# An antibody Fv against an Actinomycetes oxidoreductase

An arginine on one of the target's helices was the landmark of this site, with loops from both antibody chains gathered around it. The target was an FAD-dependent pyridine nucleotide-disulfide oxidoreductase from Actinomycetes.

Target sequence: MAVPVQDLRQLLDSAEPGAALVHVEGRYVVAGSAELDTPELRGALSVVTREELLERAGGQPVAERDLEEIAAALAAAVDNRGG

Starting Fv: VH: EVQLVQSGAEVKKPGSSVKVSCKASGGSFKKYAISWVRQAPGQGLEWMGAIDLMFDVTNYAQKFQGRVTITADESTSTAYMELSSLRSEDTAVYYCARARGFSSALDYWGQGTLVTVSS VL: NFMLTQPHSVSESPGKTVTISCTRSSGSISKYYVQWYQQRPGSAPTTVIYEDDKRPSGVPDRFSGSIDSSSNSASLTISGLKTEDEADYYCQSSIYSLLISVFGGGTKLTVL

All structures and binding effects described here were computed, not measured. Binder residues are marked heavy or light and numbered sequentially along each chain, not by an antibody scheme; unmarked residues belong to the target. Each mutant was made from, and compared with, the best design so far, called the incumbent.

## The heavy chain around target R56

The first mutant was heavy A33P/D52A. Heavy A33 had only grazed the landmark arginine, R56, while heavy D52 had formed a salt bridge with it. Computed binding went down sharply, and the complex could not be modelled reliably. Removing the counter-charge was a plausible cause, but the proline could also have distorted the backbone.

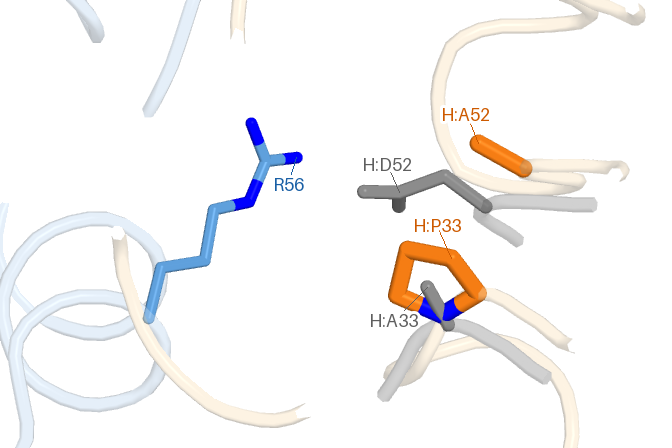
Heavy D52A and A33P beside target R56, with old side chains in gray, new ones in orange and target residues in blue. Here and below, any dashes link polar atoms that lie close in one sampled model; the text counts only contacts that most of the models share.

Heavy G101W replaced a CDR-H3 glycine that had lightly touched R56. The predicted effect was strongly negative, with no dependable binding geometry. There was probably no room for an indole ring so close to the arginine.

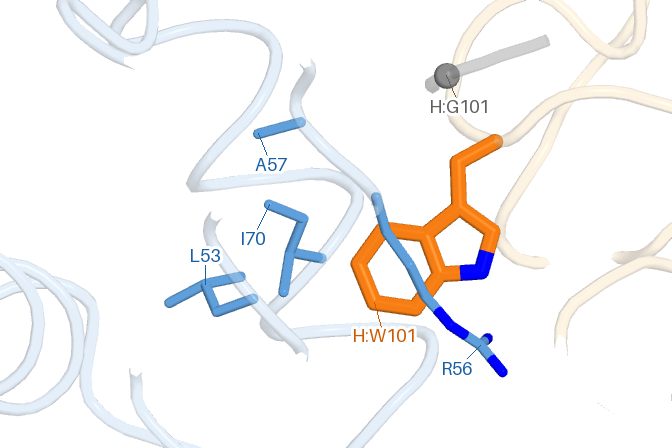
Heavy G101W with target L53, R56, A57 and I70.

## The first and third loops of both chains

Heavy A33Q came paired with light Y33H. The alanine had brushed R56, and the tyrosine had rested against R65 and D66, hydrogen bonding to the latter. Computed binding was about unchanged, and the incumbent stayed. The glutamine still only brushed R56, while the histidine lay against R65 and D66 and hydrogen bonded to both. One polar ring apparently stood in for another.

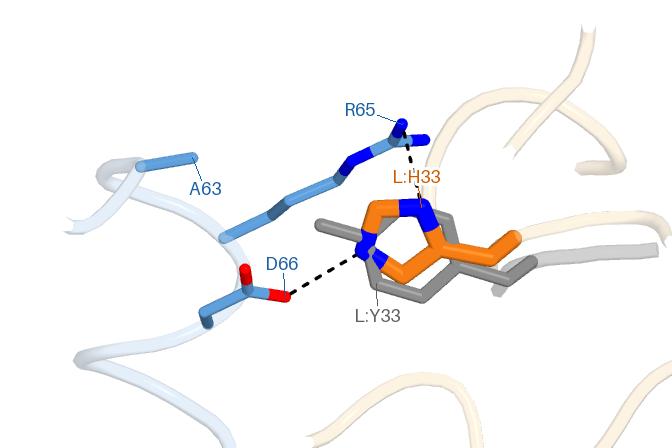
Light Y33H with target A63, R65 and D66.

Heavy Y32H and light I95Y changed residues that had made marginal contact with R56 and E69, respectively. This mutant outperformed in silico and became the incumbent. The histidine remained marginal and the new tyrosine found no lasting partner, so their own contacts did not explain the gain. Elsewhere, heavy V57 met A76 and A77 and heavy G101 gained a backbone hydrogen bond to R56, while some contacts lapsed, including light Y96's hydrogen bond to R56. The interface may have settled differently as a whole.

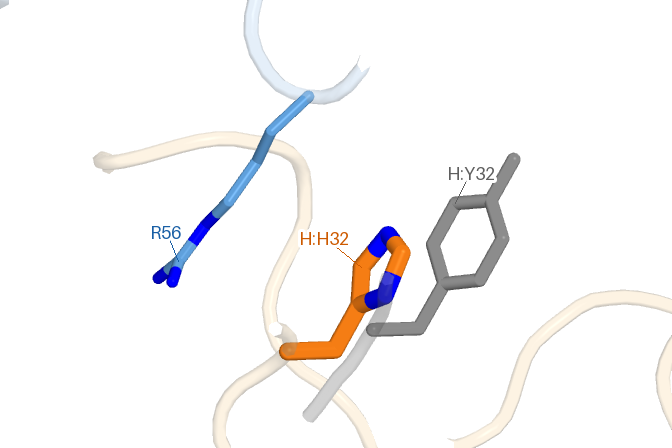
Heavy Y32H beside target R56.

The next mutant combined heavy G101N with light Y96F. The glycine had supplied that backbone bond to R56, and the tyrosine had leaned on A72. The pair underperformed by a wide margin in silico and gave no trustworthy model of the complex. Crowding at heavy 101 would fit the tryptophan result, although the missing tyrosine hydroxyl could also have mattered.

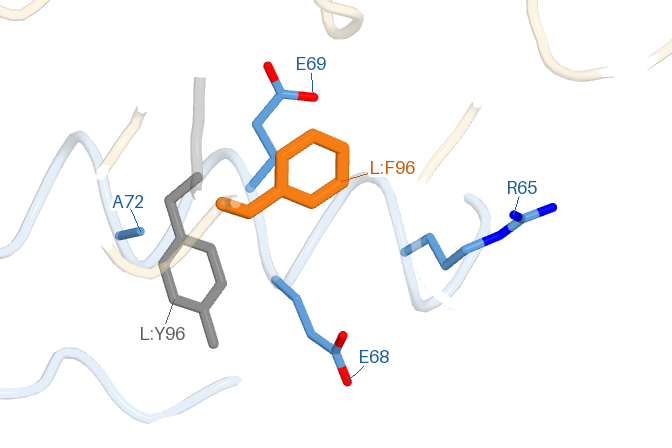
Light Y96F with target R65, E68, E69 and A72.

## The edges of the site

Heavy V57L lengthened a CDR-H2 side chain that had sat against A76 and A77. The mutant was expected to be a weaker binder and was set aside. Leucine touched A73 and A76 instead, so it seemed to shift the contact along this alanine-rich helix without enlarging it.

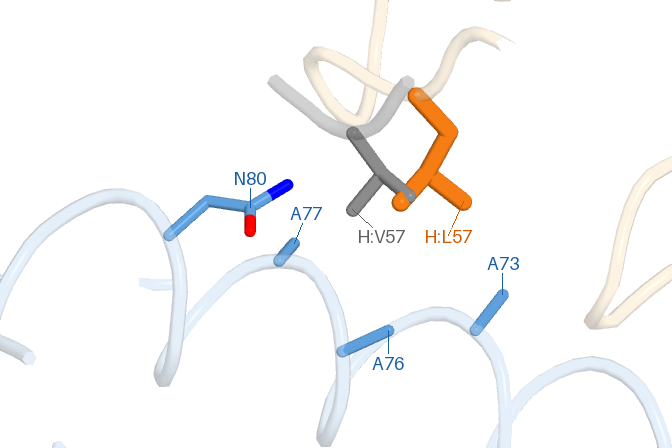
Heavy V57L with target A73, A76, A77 and N80.

Light Y33R put a positive charge where the tyrosine had lain against R65 and D66. The predicted effect was neutral, and the change was not kept. Arginine formed a salt bridge with D66 but also approached the positive R65, so attraction and repulsion may have cancelled.

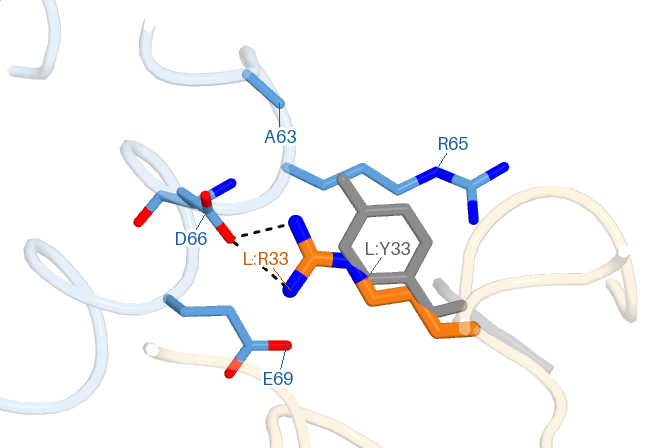
Light Y33R with target A63, R65, D66 and E69.

Heavy K31L/V57L changed a lysine that had made a backbone hydrogen bond to R56, along with the valine on A76 and A77. Computed binding went up, and both changes entered the incumbent. Heavy L31 kept the backbone bond and nestled against E52 and E55, while heavy L57 again met A73 and A76. Nearby, heavy S28 gained a hydrogen bond to E55, heavy H32 closed on R56, and heavy M54 reached L53. Since heavy V57L alone had been unfavorable, heavy K31L made the difference, at least in this pairing. Its leucine probably suited the aliphatic stems of the glutamates.

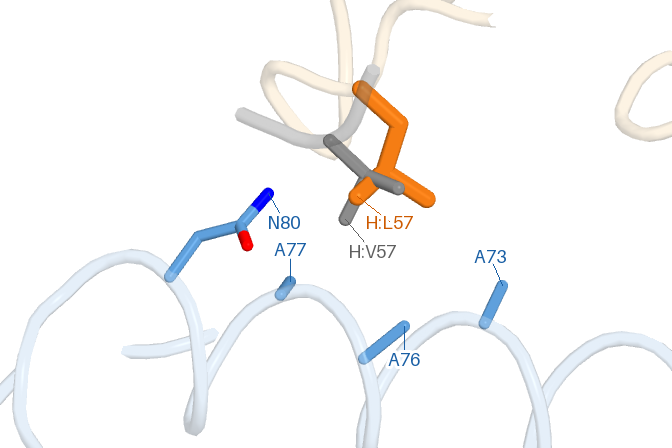
Heavy V57L, one change of the pair, with target A73, A76, A77 and N80.

Heavy S28D/G101A altered the serine hydrogen bonded to E55 and the glycine bonded to R56. The mutant performed much like the incumbent in silico and did not replace it. The aspartate sat near the like-charged E55, and the alanine preserved the backbone bond. A methyl group at heavy 101 appeared tolerable, though opposing effects of the two changes could not be excluded.

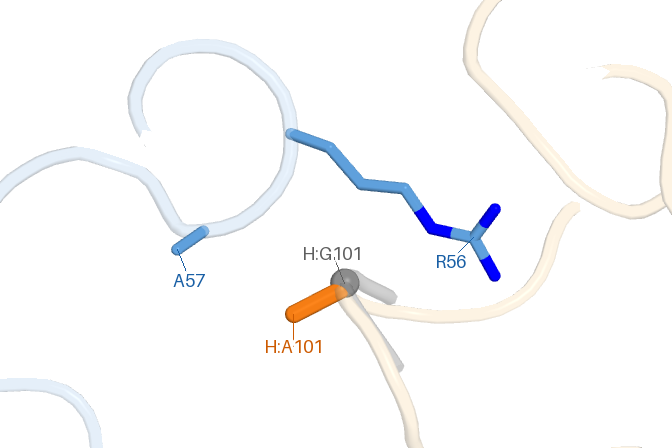
Heavy G101A beside target R56 and A57.

## The nonpolar surface between the helices

Heavy F102S removed a ring that had contacted L53, R56, A57 and I70. The mutant was expected to be a far weaker binder. Serine reached only D66 and I70, and the losses spread: heavy L31 gave up its backbone bond to R56, heavy H32 its packing there, and heavy M54 its contact with L53. The phenylalanine probably spanned the two helices and steadied the neighboring loops against them.

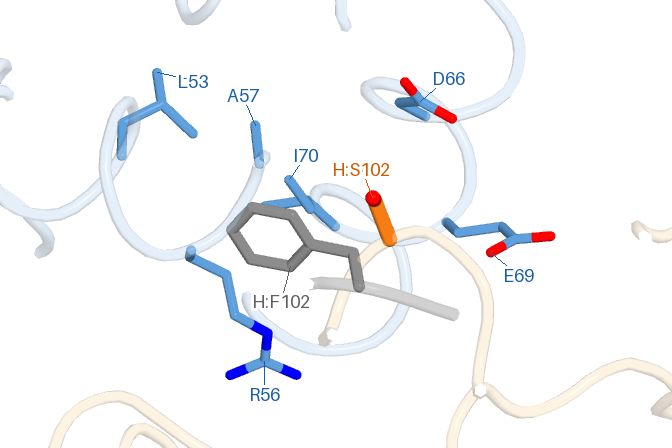
Heavy F102S with target L53, R56, A57, D66 and I70.

Heavy F55M was tried with light S30W. The phenylalanine had covered A73, L74 and A77, whereas the serine had scarcely reached R65. Computed binding went down steeply. Methionine retained only L74, and although the tryptophan made a backbone hydrogen bond to R65, heavy L31, H32 and L57 each lost packing. Either change could have been responsible.

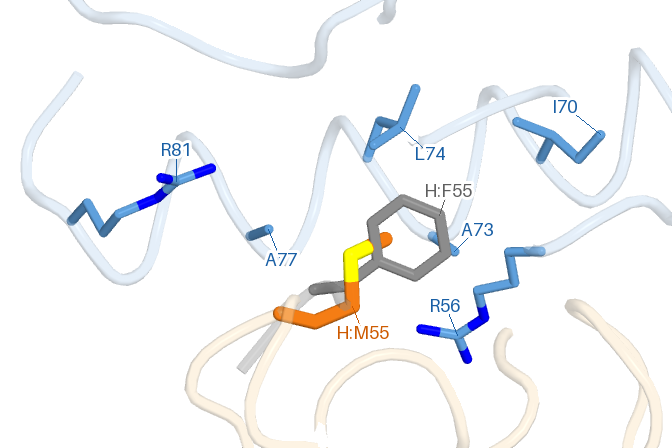
Heavy F55M with target I70, A73, L74 and A77.

Heavy F55M was then made alone, again taking the ring off A73, L74 and A77. The predicted effect was strongly negative, so this change sufficed for a large loss. Methionine once more touched only L74. A flexible chain, though hydrophobic, apparently could not cover the shallow surface as a flat ring had.

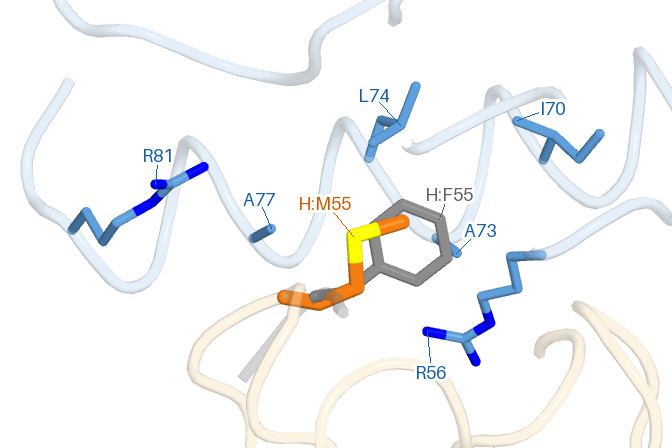
The single change heavy F55M with target I70, A73, L74 and A77.

## The loops facing target E55 and E69

Heavy H32Y restored the original tyrosine where histidine had rested on R56. Computed binding held level, and the histidine stayed. Tyrosine made the same contact, so either ring seemed to serve. This hinted that light I95Y had contributed to the earlier paired gain, although the background had since changed.

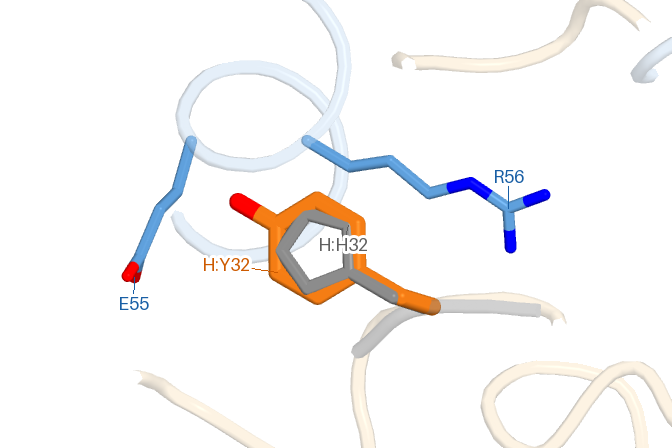
Heavy H32Y beside target E55 and R56.

Light Y95R replaced a CDR-L3 tyrosine that had no consistent contact with the target. The predicted effect was positive, and this mutant became the incumbent. Arginine lay along E69 and formed a salt bridge with it. Heavy F55 and light Y96 also reached I70, and light Y96 settled against R56, while light Y32 left E69. The likely benefit was a complementary charge at a previously idle position.

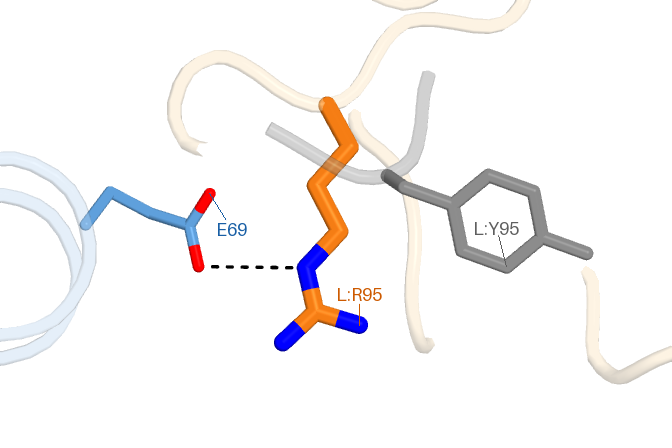
Light Y95R beside target E69.

Heavy S28F exchanged the serine hydrogen bonded to E55 for an aromatic residue. The mutant underperformed badly in silico. The ring touched E55 without a hydrogen bond, heavy M54 lost L53, and heavy F55 and light Y96 lost I70. Aspartate had also given up that bond, with little net effect in its paired mutant, so nonpolar bulk was the likelier problem.

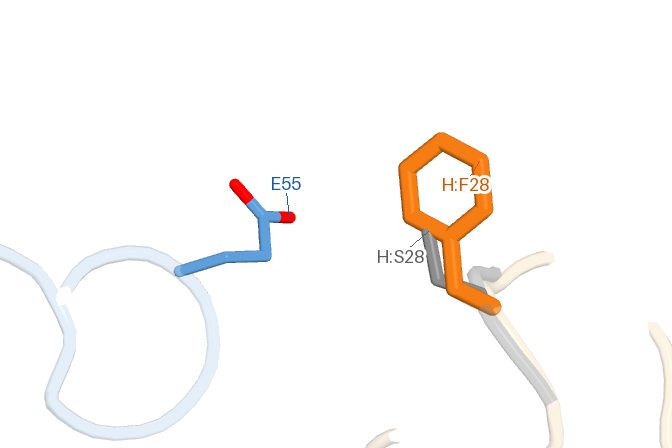
Heavy S28F beside target E55.

Light Y32R/S97T changed a tyrosine that had skimmed R65 and a serine that had held E69 through backbone and side-chain hydrogen bonds. Computed binding went down. Light R32 formed a salt bridge with E69, but light R95 lost its own, and the threonine hardly reached the glutamate. The arginines may have competed for one carboxylate, or threonine's methyl group may have displaced the loop.

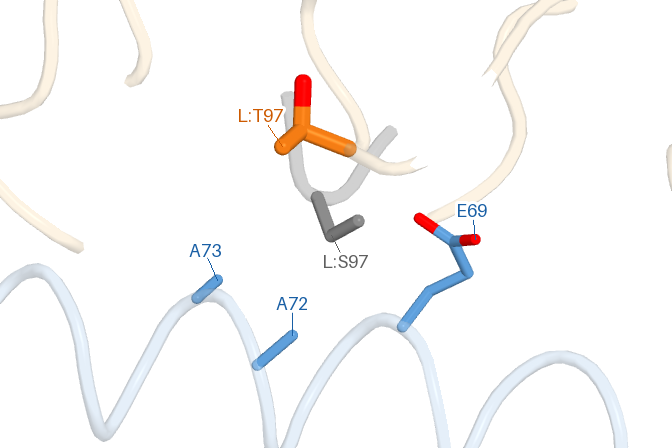
Light S97T with target E69, A72 and A73.

Heavy L31R/G101S replaced the leucine lying against E52 and E55 together with the CDR-H3 glycine; both had made backbone hydrogen bonds to R56. The result was expected to be a much weaker binder. Arginine kept the glutamate contacts and added a salt bridge with E55, but lost its bond to R56, whereas serine retained its own. Heavy H32 and M54 lost packing as well. The salt bridge did not rescue what looked like a poorer fit, and the blame could not be assigned to one change.

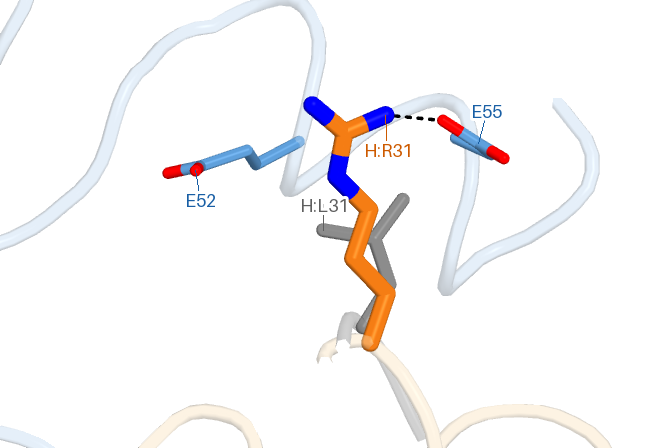
Heavy L31R with target E52 and E55.

## The whole interface

The best design overall was the incumbent established by light Y95R. It differed from the start by heavy K31L/Y32H/V57L and light I95R. It far outperformed the starting Fv in silico, and its interface was predicted with confidence.

Final Fv: VH: EVQLVQSGAEVKKPGSSVKVSCKASGGSFKLHAISWVRQAPGQGLEWMGAIDLMFDLTNYAQKFQGRVTITADESTSTAYMELSSLRSEDTAVYYCARARGFSSALDYWGQGTLVTVSS VL: NFMLTQPHSVSESPGKTVTISCTRSSGSISKYYVQWYQQRPGSAPTTVIYEDDKRPSGVPDRFSGSIDSSSNSASLTISGLKTEDEADYYCQSSRYSLLISVFGGGTKLTVL

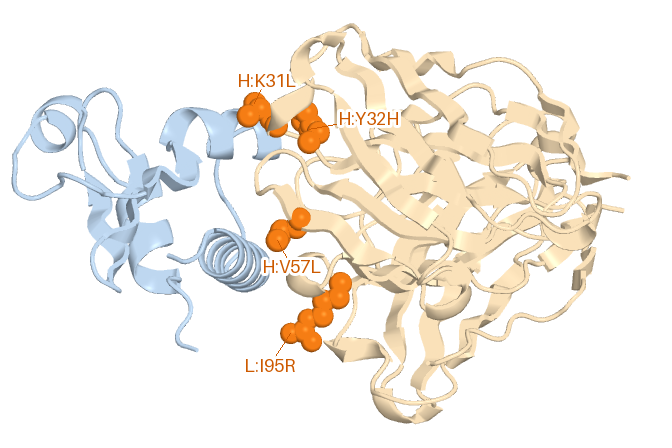
The final complex, with the target in pale blue, the binder in pale orange and side chains that differ from the start as orange spheres.

The predictions favored an aromatic core, with heavy F102 across L53, R56, A57 and I70, and heavy F55 over I70, A73, L74 and A77. Heavy M54 and L57 extended this nonpolar surface, although the latter was accepted only alongside heavy L31. Around R56, the favored arrangement had an acid at heavy 52, backbone hydrogen bonds from a leucine at heavy 31 and a glycine at heavy 101, and rings at heavy 32 and light 96. On the light chain, the models favored arginine at 95 and serine at 97 to engage E69, while position 33 accepted several side chains able to bond with D66.

The changes to avoid were loss of either core ring and bulk at heavy 28 or 101. Paired mutants also counselled caution about removing heavy D52, placing arginine at heavy 31, or adding a second arginine beside E69. A new salt bridge improved predicted binding only where it added to the existing interface without an evident cost in repulsion or lost hydrogen bonds.